The target is a DUF600 family protein from Eubacteriales. Its binding site combines an exposed strand, whose backbone is available for hydrogen bonding, with nearby loops and helices bearing both hydrophobic and charged side chains.

Target sequence: MNLDFQDIFNELLNILPSGWENAIFMAEYTSGSYSMRCYSKESNNNYINVMKMKGISKPQVIKTYKALNDIFQKERMELVESSWYAITLKFDKNGKFSSDFDYNSHEENVLEYLEQWEQKNVL

The starting design is a 76-residue minibinder: NDDDDDDIDILFDDENEDFDAVMNLAIALLEKYKGAEAKALLKLVKKLKKEAKTEEEKEEALEEAKEKILSMRFIN

Backbone model:
Amino acid sequence: MNLDFQDIFNELLNILPSGWENAIFMAEYTSGSYSMRCYSKESNNNYINVMKMKGISKPQVIKTYKALNDIFQKERMELVESSWYAITLKFDKNGKFSSDFDYNSHEENVLEYLEQWEQKNVL
Amino acid sequence: NDDDDDDIDILFDDENEDFDAVMNLAIALLEKYKGAEAKALLKLVKKLKKEAKTEEEKEEALEEAKEKILSMRFIN
Repeated sequence: MNLDFQDIFNELLNILPSGWENAIFMAEYTSGSYSMRCYSKESNNNYINVMKMKGISKPQVIKTYKALNDIFQKERMELVESSWYAITLKFDKNGKFSSDFDYNSHEENVLEYLEQWEQKNVL
Repeated sequence: NDDDDDDIDILFDDENEDFDAVMNLAIALLEKYKGAEAKALLKLVKKLKKEAKTEEEKEEALEEAKEKILSMRFIN
């Protein structure tokens, strides 16, 4: 695995609110496109998409996702025969970290896939 | 330097809050692409535009469309 998770985490810190305790990030790739989402929570609150958070700079979120795409596409291009199509990262303020990779394409049902992912991981 | 990124950024300019204008721009943007994700979003955006009737529903539909489109990027 050639992903630099420290660099990924440093990028994500640009869009996490002050006081965050847990975060979940996901990226998925289809033919000709990708999408990303990041959820954050404090204490006993529910996860909230960072794009919907009060005071968040949407341009900063887009800039962060473009930077992450550069990191991910470098890895995906190096893994041509065994490339992953989605990555889920879960982490907390104390540095506990996990990653999960999906090696199956969900291009034919991408919105249903994303809804199922949200139900499993966020809601 | 893809035109698609510039079009997406223009769509979500804070000064462009007219529901019909934003939804129509989103539809026009998504119609440029042939990929399955773009087609799925196009169907969703058309549904949201058709179904939103009250100002509250329109605000919710606009936010959902912006969020989903902003999360998506096209690979050069």

All structures and binding outcomes here are computed predictions, not measurements. Each variant mutates the current lead, the best binder design so far, and is compared with it.

## Variant 1: E31K/I75L

Binder E31 makes no lasting target contact, while I75 rests against target G32, S33 and Y34 and shares a backbone hydrogen bond with G32. What do a charge reversal and a leucine do?

Prediction: The variant is a better predicted binder and becomes the current lead. L75 keeps those contacts and also reaches target Y29 and Q73, while K31 stays out of the interface. Leucine may fit this surface better, though the two mutations cannot be separated.

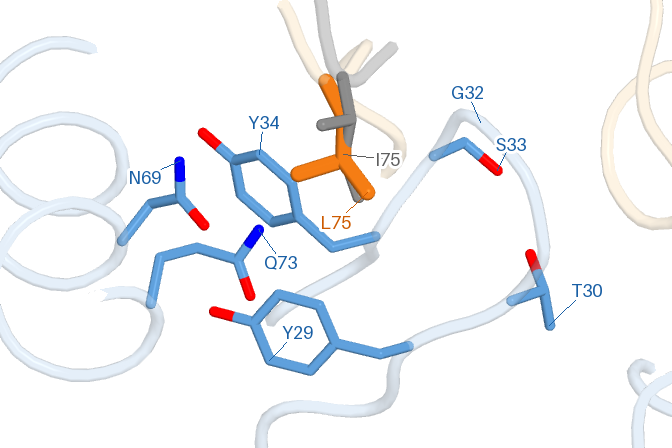
I75L, with the old side chain in gray, the new one in orange and target residues, including G32, S33 and Y34, in blue. The close-ups each come from a single predicted structure, whose polar contacts are dashed; some don't hold up in repeat predictions, and the text doesn't count them.

## Variant 2: F12A

F12, in the binder's first helix, has no steady partner on the target. What happens when its ring is removed?

Prediction: F12A comes out ahead and is carried forward. A12 sits against target K58 and P59, and binder D9 and D14 gain salt bridges to target K66 and K58, respectively. The smaller side chain probably lets this acidic stretch approach the lysines.

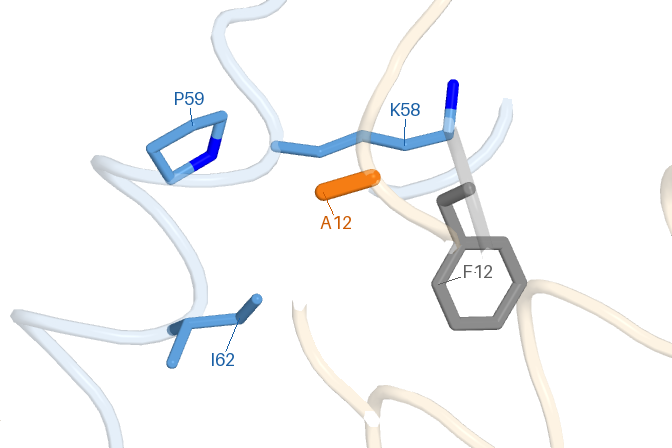
F12A near target K58, P59 and I62.

## Variant 3: D2V/E67D

Binder D2 lies in a loop with no regular target contact. E67, in the fourth helix, hydrogen-bonds to target N49 and lies against M51 and K52. How do a valine and a shorter acid fare?

Prediction: This is a far poorer predicted binder. D67 forms a salt bridge with target K52 but loses N49 and M51, and V2 finds no partner. Glutamate's reach may matter more than charge alone.

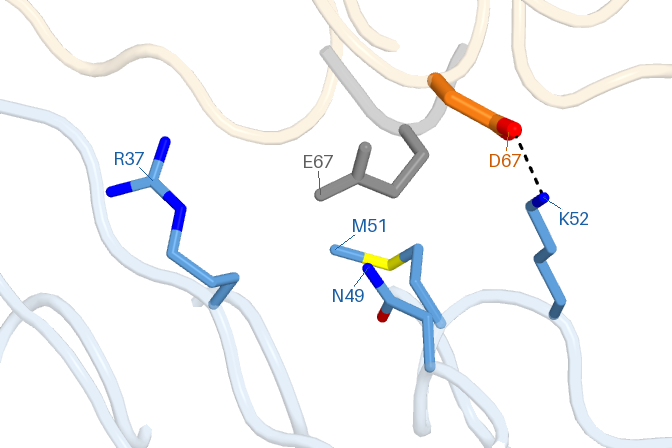
E67D near target N49, M51 and K52.

## Variant 4: E64L/L70Y

On the same binder helix, E64 forms a salt bridge with target K52, and L70 nestles against target M51 and I62. What comes of putting leucine and tyrosine here?

Prediction: The pair falls far behind. L64 loses the salt bridge, and Y70 keeps target M51 but trades I62 for K58. The lost charge, a ring that fits this hydrophobic patch poorly, or both could be responsible.

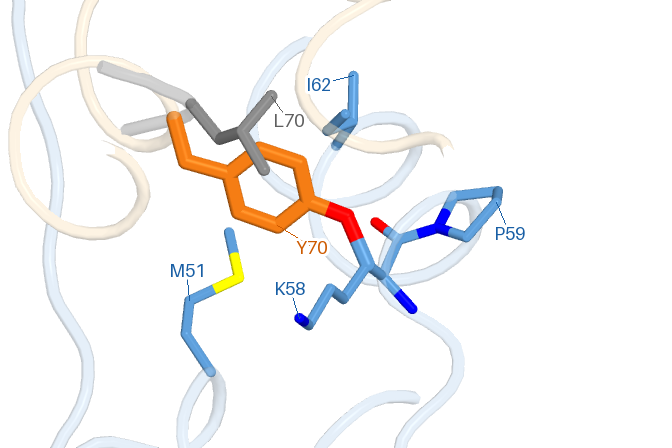
L70Y near target M51, K58 and I62.

## Variant 5: D2E/R73M

Binder D2 has no steady contact. R73, on the binder's strand, pairs backbones with target Y34 and touches both Y34 and the like-charged K66. What follows from lengthening the acid and replacing the arginine with methionine?

Prediction: A poorer predicted binder results. M73 keeps the backbone bond and touches target Y34 and I62, while E2 remains unengaged. Binder D9 loses its contacts with target I62 and K66, which may outweigh any relief from charge repulsion.

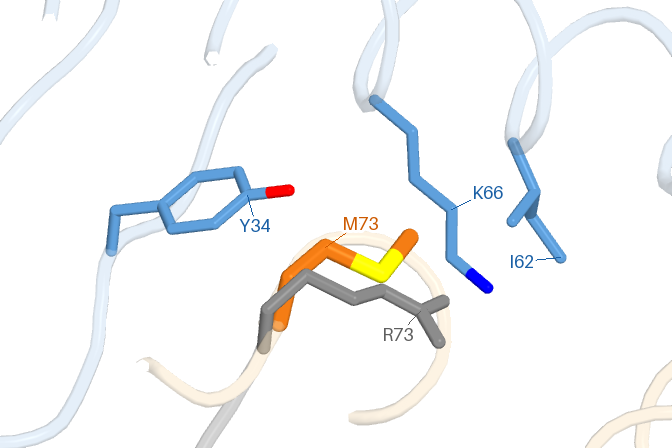
R73M near target Y34, I62 and K66.

## Variant 6: E37R

E37, in the binder's third helix, hydrogen-bonds to target T30, touches S33 and V110, and sits near the acidic E107. Does reversing its charge matter?

Prediction: The two designs come out about level, so the current lead stays. The arginine gains a salt bridge to target E28 and hydrogen-bonds to T30, S33 and S35. Those additions bring no clear predicted gain, suggesting that this position accepts a long polar side chain of either charge.

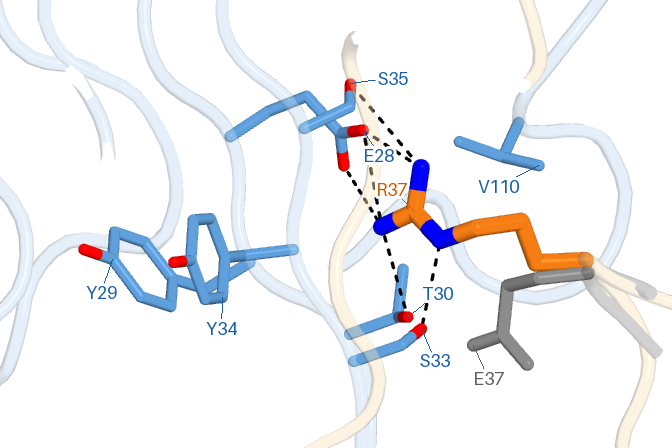
E37R near target E28, T30, S33 and S35.

## Variant 7: D9N/L75A

Binder D9 touches target I62 and forms a salt bridge with K66, while L75 covers target G32, S33 and Y34. What is the effect of neutralizing one and shrinking the other?

Prediction: The variant trails by a wide margin. N9 only grazes target I62, and A75 keeps just its backbone bond to G32. A charge pair and hydrophobic cover disappear together, so either loss could explain the drop.

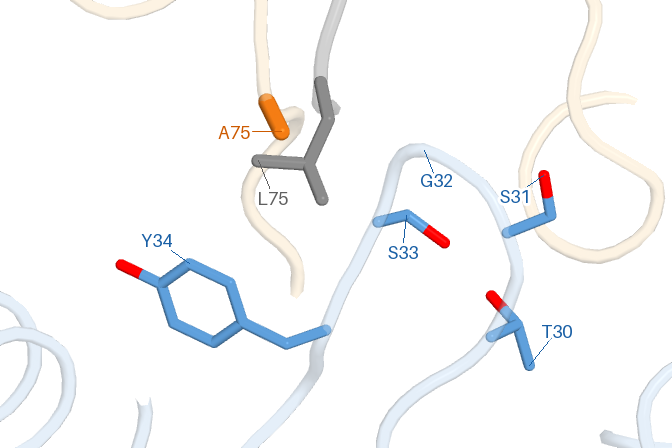
L75A near target G32, S33 and Y34.

## Variant 8: L70I/L75R

Binder L70 meets target M51 and I62, and L75 lies over target G32, S33 and Y34. How do isoleucine and arginine compare with these leucines?

Prediction: They make a much poorer predicted binder. I70 keeps the same partners, but R75, like alanine before it, retains only the backbone bond. That points toward position 75, although isoleucine's lower preference for helices could contribute.

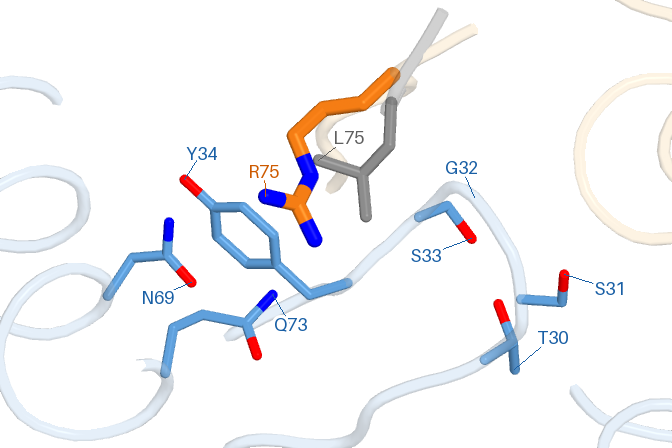
L75R near target G32, S33 and Y34.

## Variant 9: A12R/E64Q

Binder A12 sits against target K58 and P59, and E64 pairs with target K52. What happens when both positions shift toward positive charge?

Prediction: The variant lands far behind, with no reliable placement on the target and so no contacts to interpret. Adding a bulky cation and removing an acid plausibly both suit this lysine-rich surface poorly.

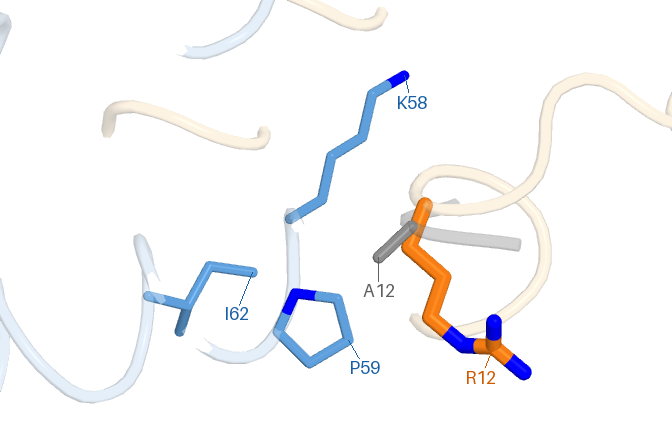
A12R with target K58, P59 and I62.

## Variant 10: E37Q/E64A

Binder E37 hydrogen-bonds to target T30, and E64 bridges to target K52. How does the design respond to neutralizing both?

Prediction: It comes out behind. Q37 still bonds to target T30 and adds S35, whereas A64 has no lasting contact. Since position 37 tolerates even a charge reversal, the missing salt bridge is the likelier cause.

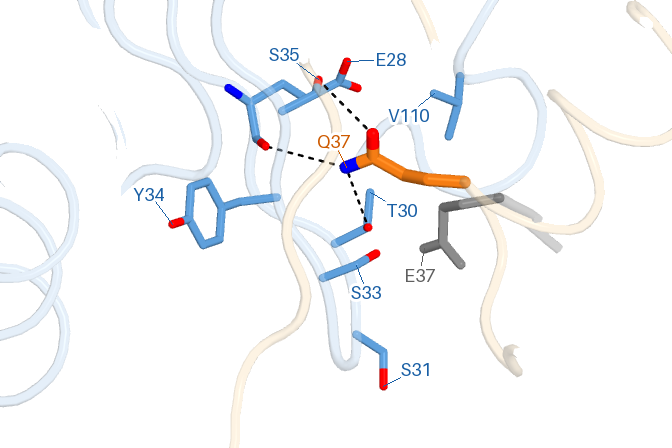
E37Q near target T30, Y34, S35 and V110.

## Variant 11: D9V/A12S

In the binder's first helix, D9 contacts target I62 and K66, and A12 contacts target K58 and P59. What do valine and serine bring?

Prediction: Predicted binding is far poorer, and the binder's position is too uncertain to assign contacts. Valine cannot form the salt bridge, and both new residues favor helices less than alanine does, but neither mutation is tested alone.

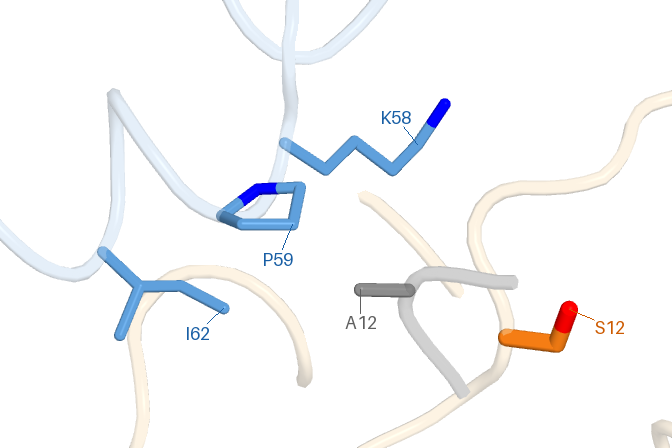
A12S near target K58, P59 and I62, with the variant laid onto the earlier design's pose.

## Variant 12: E63Q/S71F

Binder E63 only brushes target K52 and K58. S71 hydrogen-bonds to the backbone of target M36. Where do an amide and an aromatic ring leave the design?

Prediction: It ends up far behind, in a different pose. Q63 hydrogen-bonds to target K52, while F71 loses M36 and meets I62 and K66 instead. The ring may be too large for the original strand pairing.

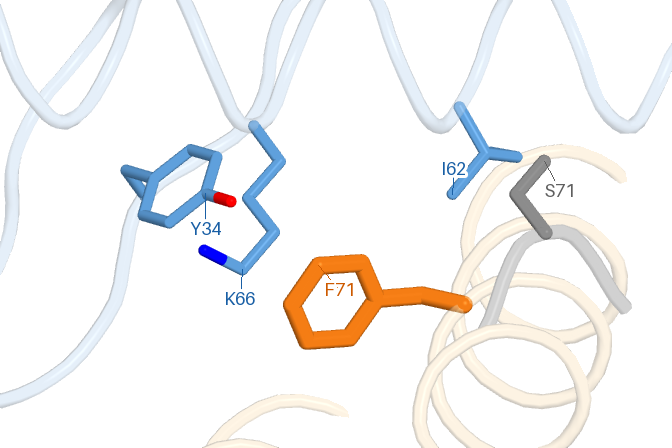
S71F near target Y34, I62 and K66, with the old binder laid onto the new pose.

## Variant 13: A12E

Binder A12 lies beside target K58 and P59. What does an acid do next to that lysine?

Prediction: A12E is a poorer predicted binder. E12 touches the same residues but forms no salt bridge. Alongside the phenylalanine result, this suggests a close approach where extra bulk costs more than opposite charge offers.

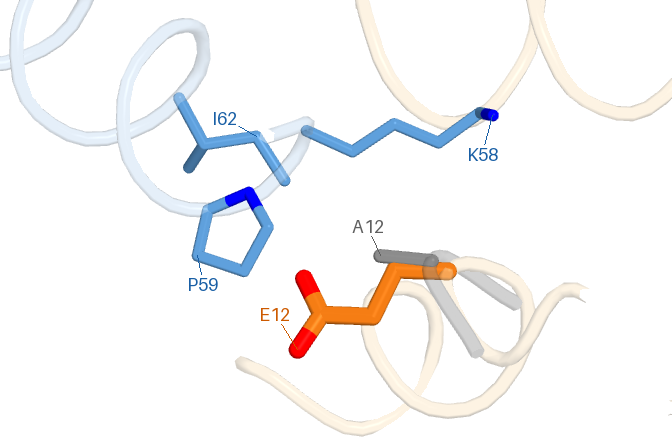
A12E near target K58, P59 and I62.

## Variant 14: E67D/R73T

Binder E67 contacts target N49, M51 and K52, while R73 pairs backbones with target Y34 and touches K66. How does shortening both play out?

Prediction: The variant drops far behind, and its pose shifts. D67 again keeps only target K52. T73 loses the Y34 backbone bond and touches target Y65, and binder D9 loses its salt bridge. Both replacements may be too short to maintain the original arrangement.

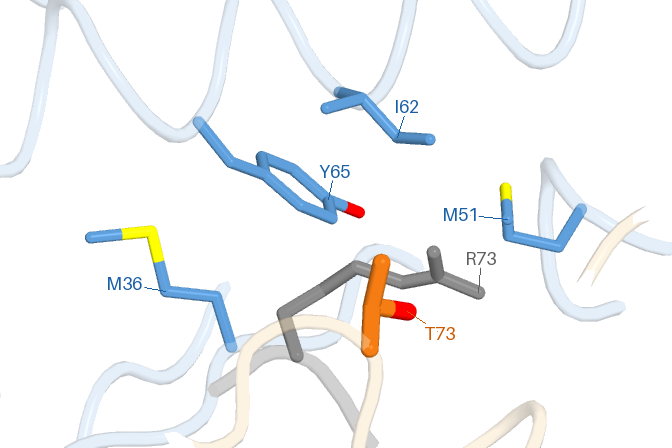
R73T near target M36, I62 and Y65, with the old binder laid onto the new pose.

## Variant 15: D2N/M72Y

Binder D2 has no steady partner, and M72, on the strand, lies against target S33 and S35. What do asparagine and tyrosine change?

Prediction: This variant comes out ahead and becomes the current lead. Y72 touches target S35 but no longer S33, and N2 stays unengaged. Tyrosine generally suits strands, but the contacts do not explain the gain or show which mutation supplies it.

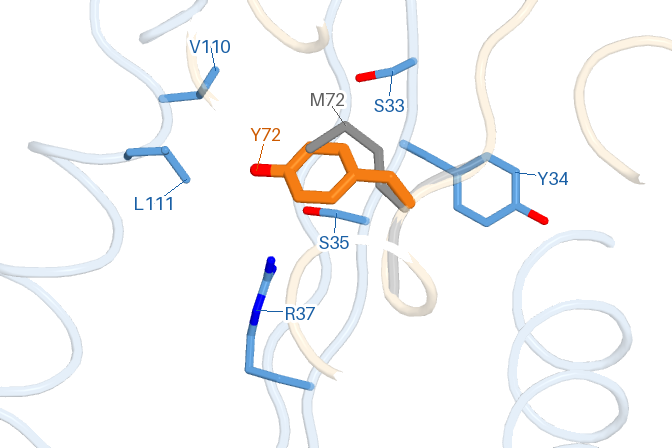
M72Y near target S33, S35 and L111.

## Variant 16: A36P/E37R

In the binder's third helix, A36 grazes target E107, and E37 hydrogen-bonds to target T30 and S33. How does proline combine with arginine?

Prediction: Together they give a poorer predicted binder. P36 only skims target E107 and E108, and the arginine again bridges to target E28. Binder L41 and K68 lose touch with target L111 and L114, respectively. E37R alone made little difference in the previous lead, so proline, perhaps by distorting the helix, is the likelier cause.

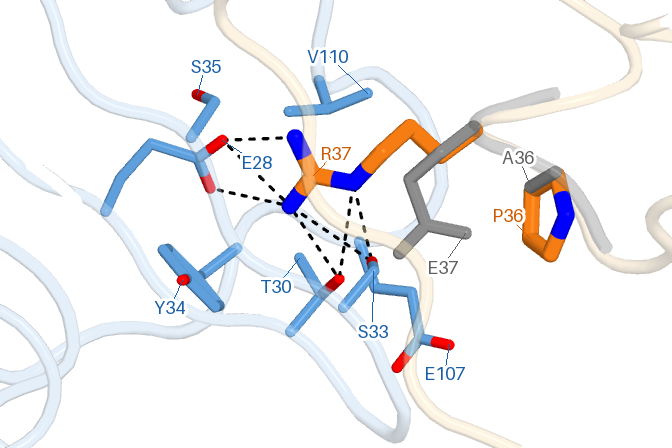
A36P/E37R near target E28, T30, S33 and E107.

## What this target wants

The best design overall is variant 15, carrying D2N/F12A/E31K/M72Y/I75L. It is a far better predicted binder than the start, with a confidently modelled interface.

Final sequence: NNDDDDDIDILADDENEDFDAVMNLAIALLKKYKGAEAKALLKLVKKLKKEAKTEEEKEEALEEAKEKILSYRFLN

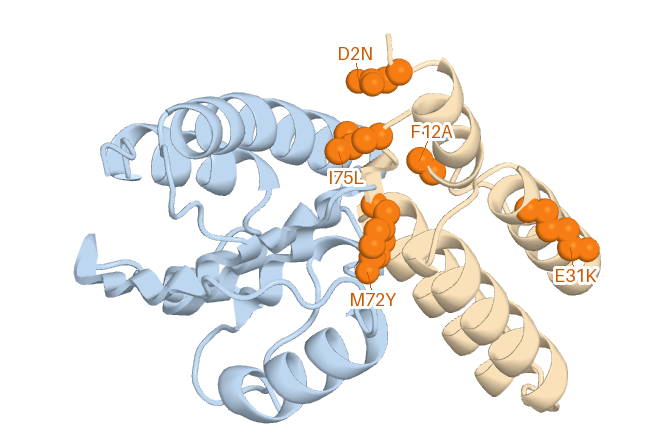
The final complex, with the target in pale blue, the binder in pale orange and side chains that differ from the start as orange spheres.

The predictions favor a binder that pairs with the target's exposed strand: binder S71, R73 and L75 make backbone hydrogen bonds to target M36, Y34 and G32. The favored side chains here are small at 71, tyrosine at 72, arginine at 73 and leucine at 75, though all this evidence comes from paired mutations.

Hydrophobic contacts flank the strand, with binder L70 against target M51 and I62, and binder A40, L41 and L44 against target L111. Acids meet the target's lysines: binder D6 and D9 pair with target K66, binder D14 and E63 with target K58, and binder E64 with target K52. Binder position 67 appears to need glutamate's length, while 37 accepts either glutamate or arginine.

The clearest preference, supported by single mutations, is alanine at binder position 12, against target K58 and P59. The predictions argue against bulk there and, less directly, against large rings at binder positions 70 and 71, proline at 36, alanine or arginine at 75, and removing the acids at 9 and 64.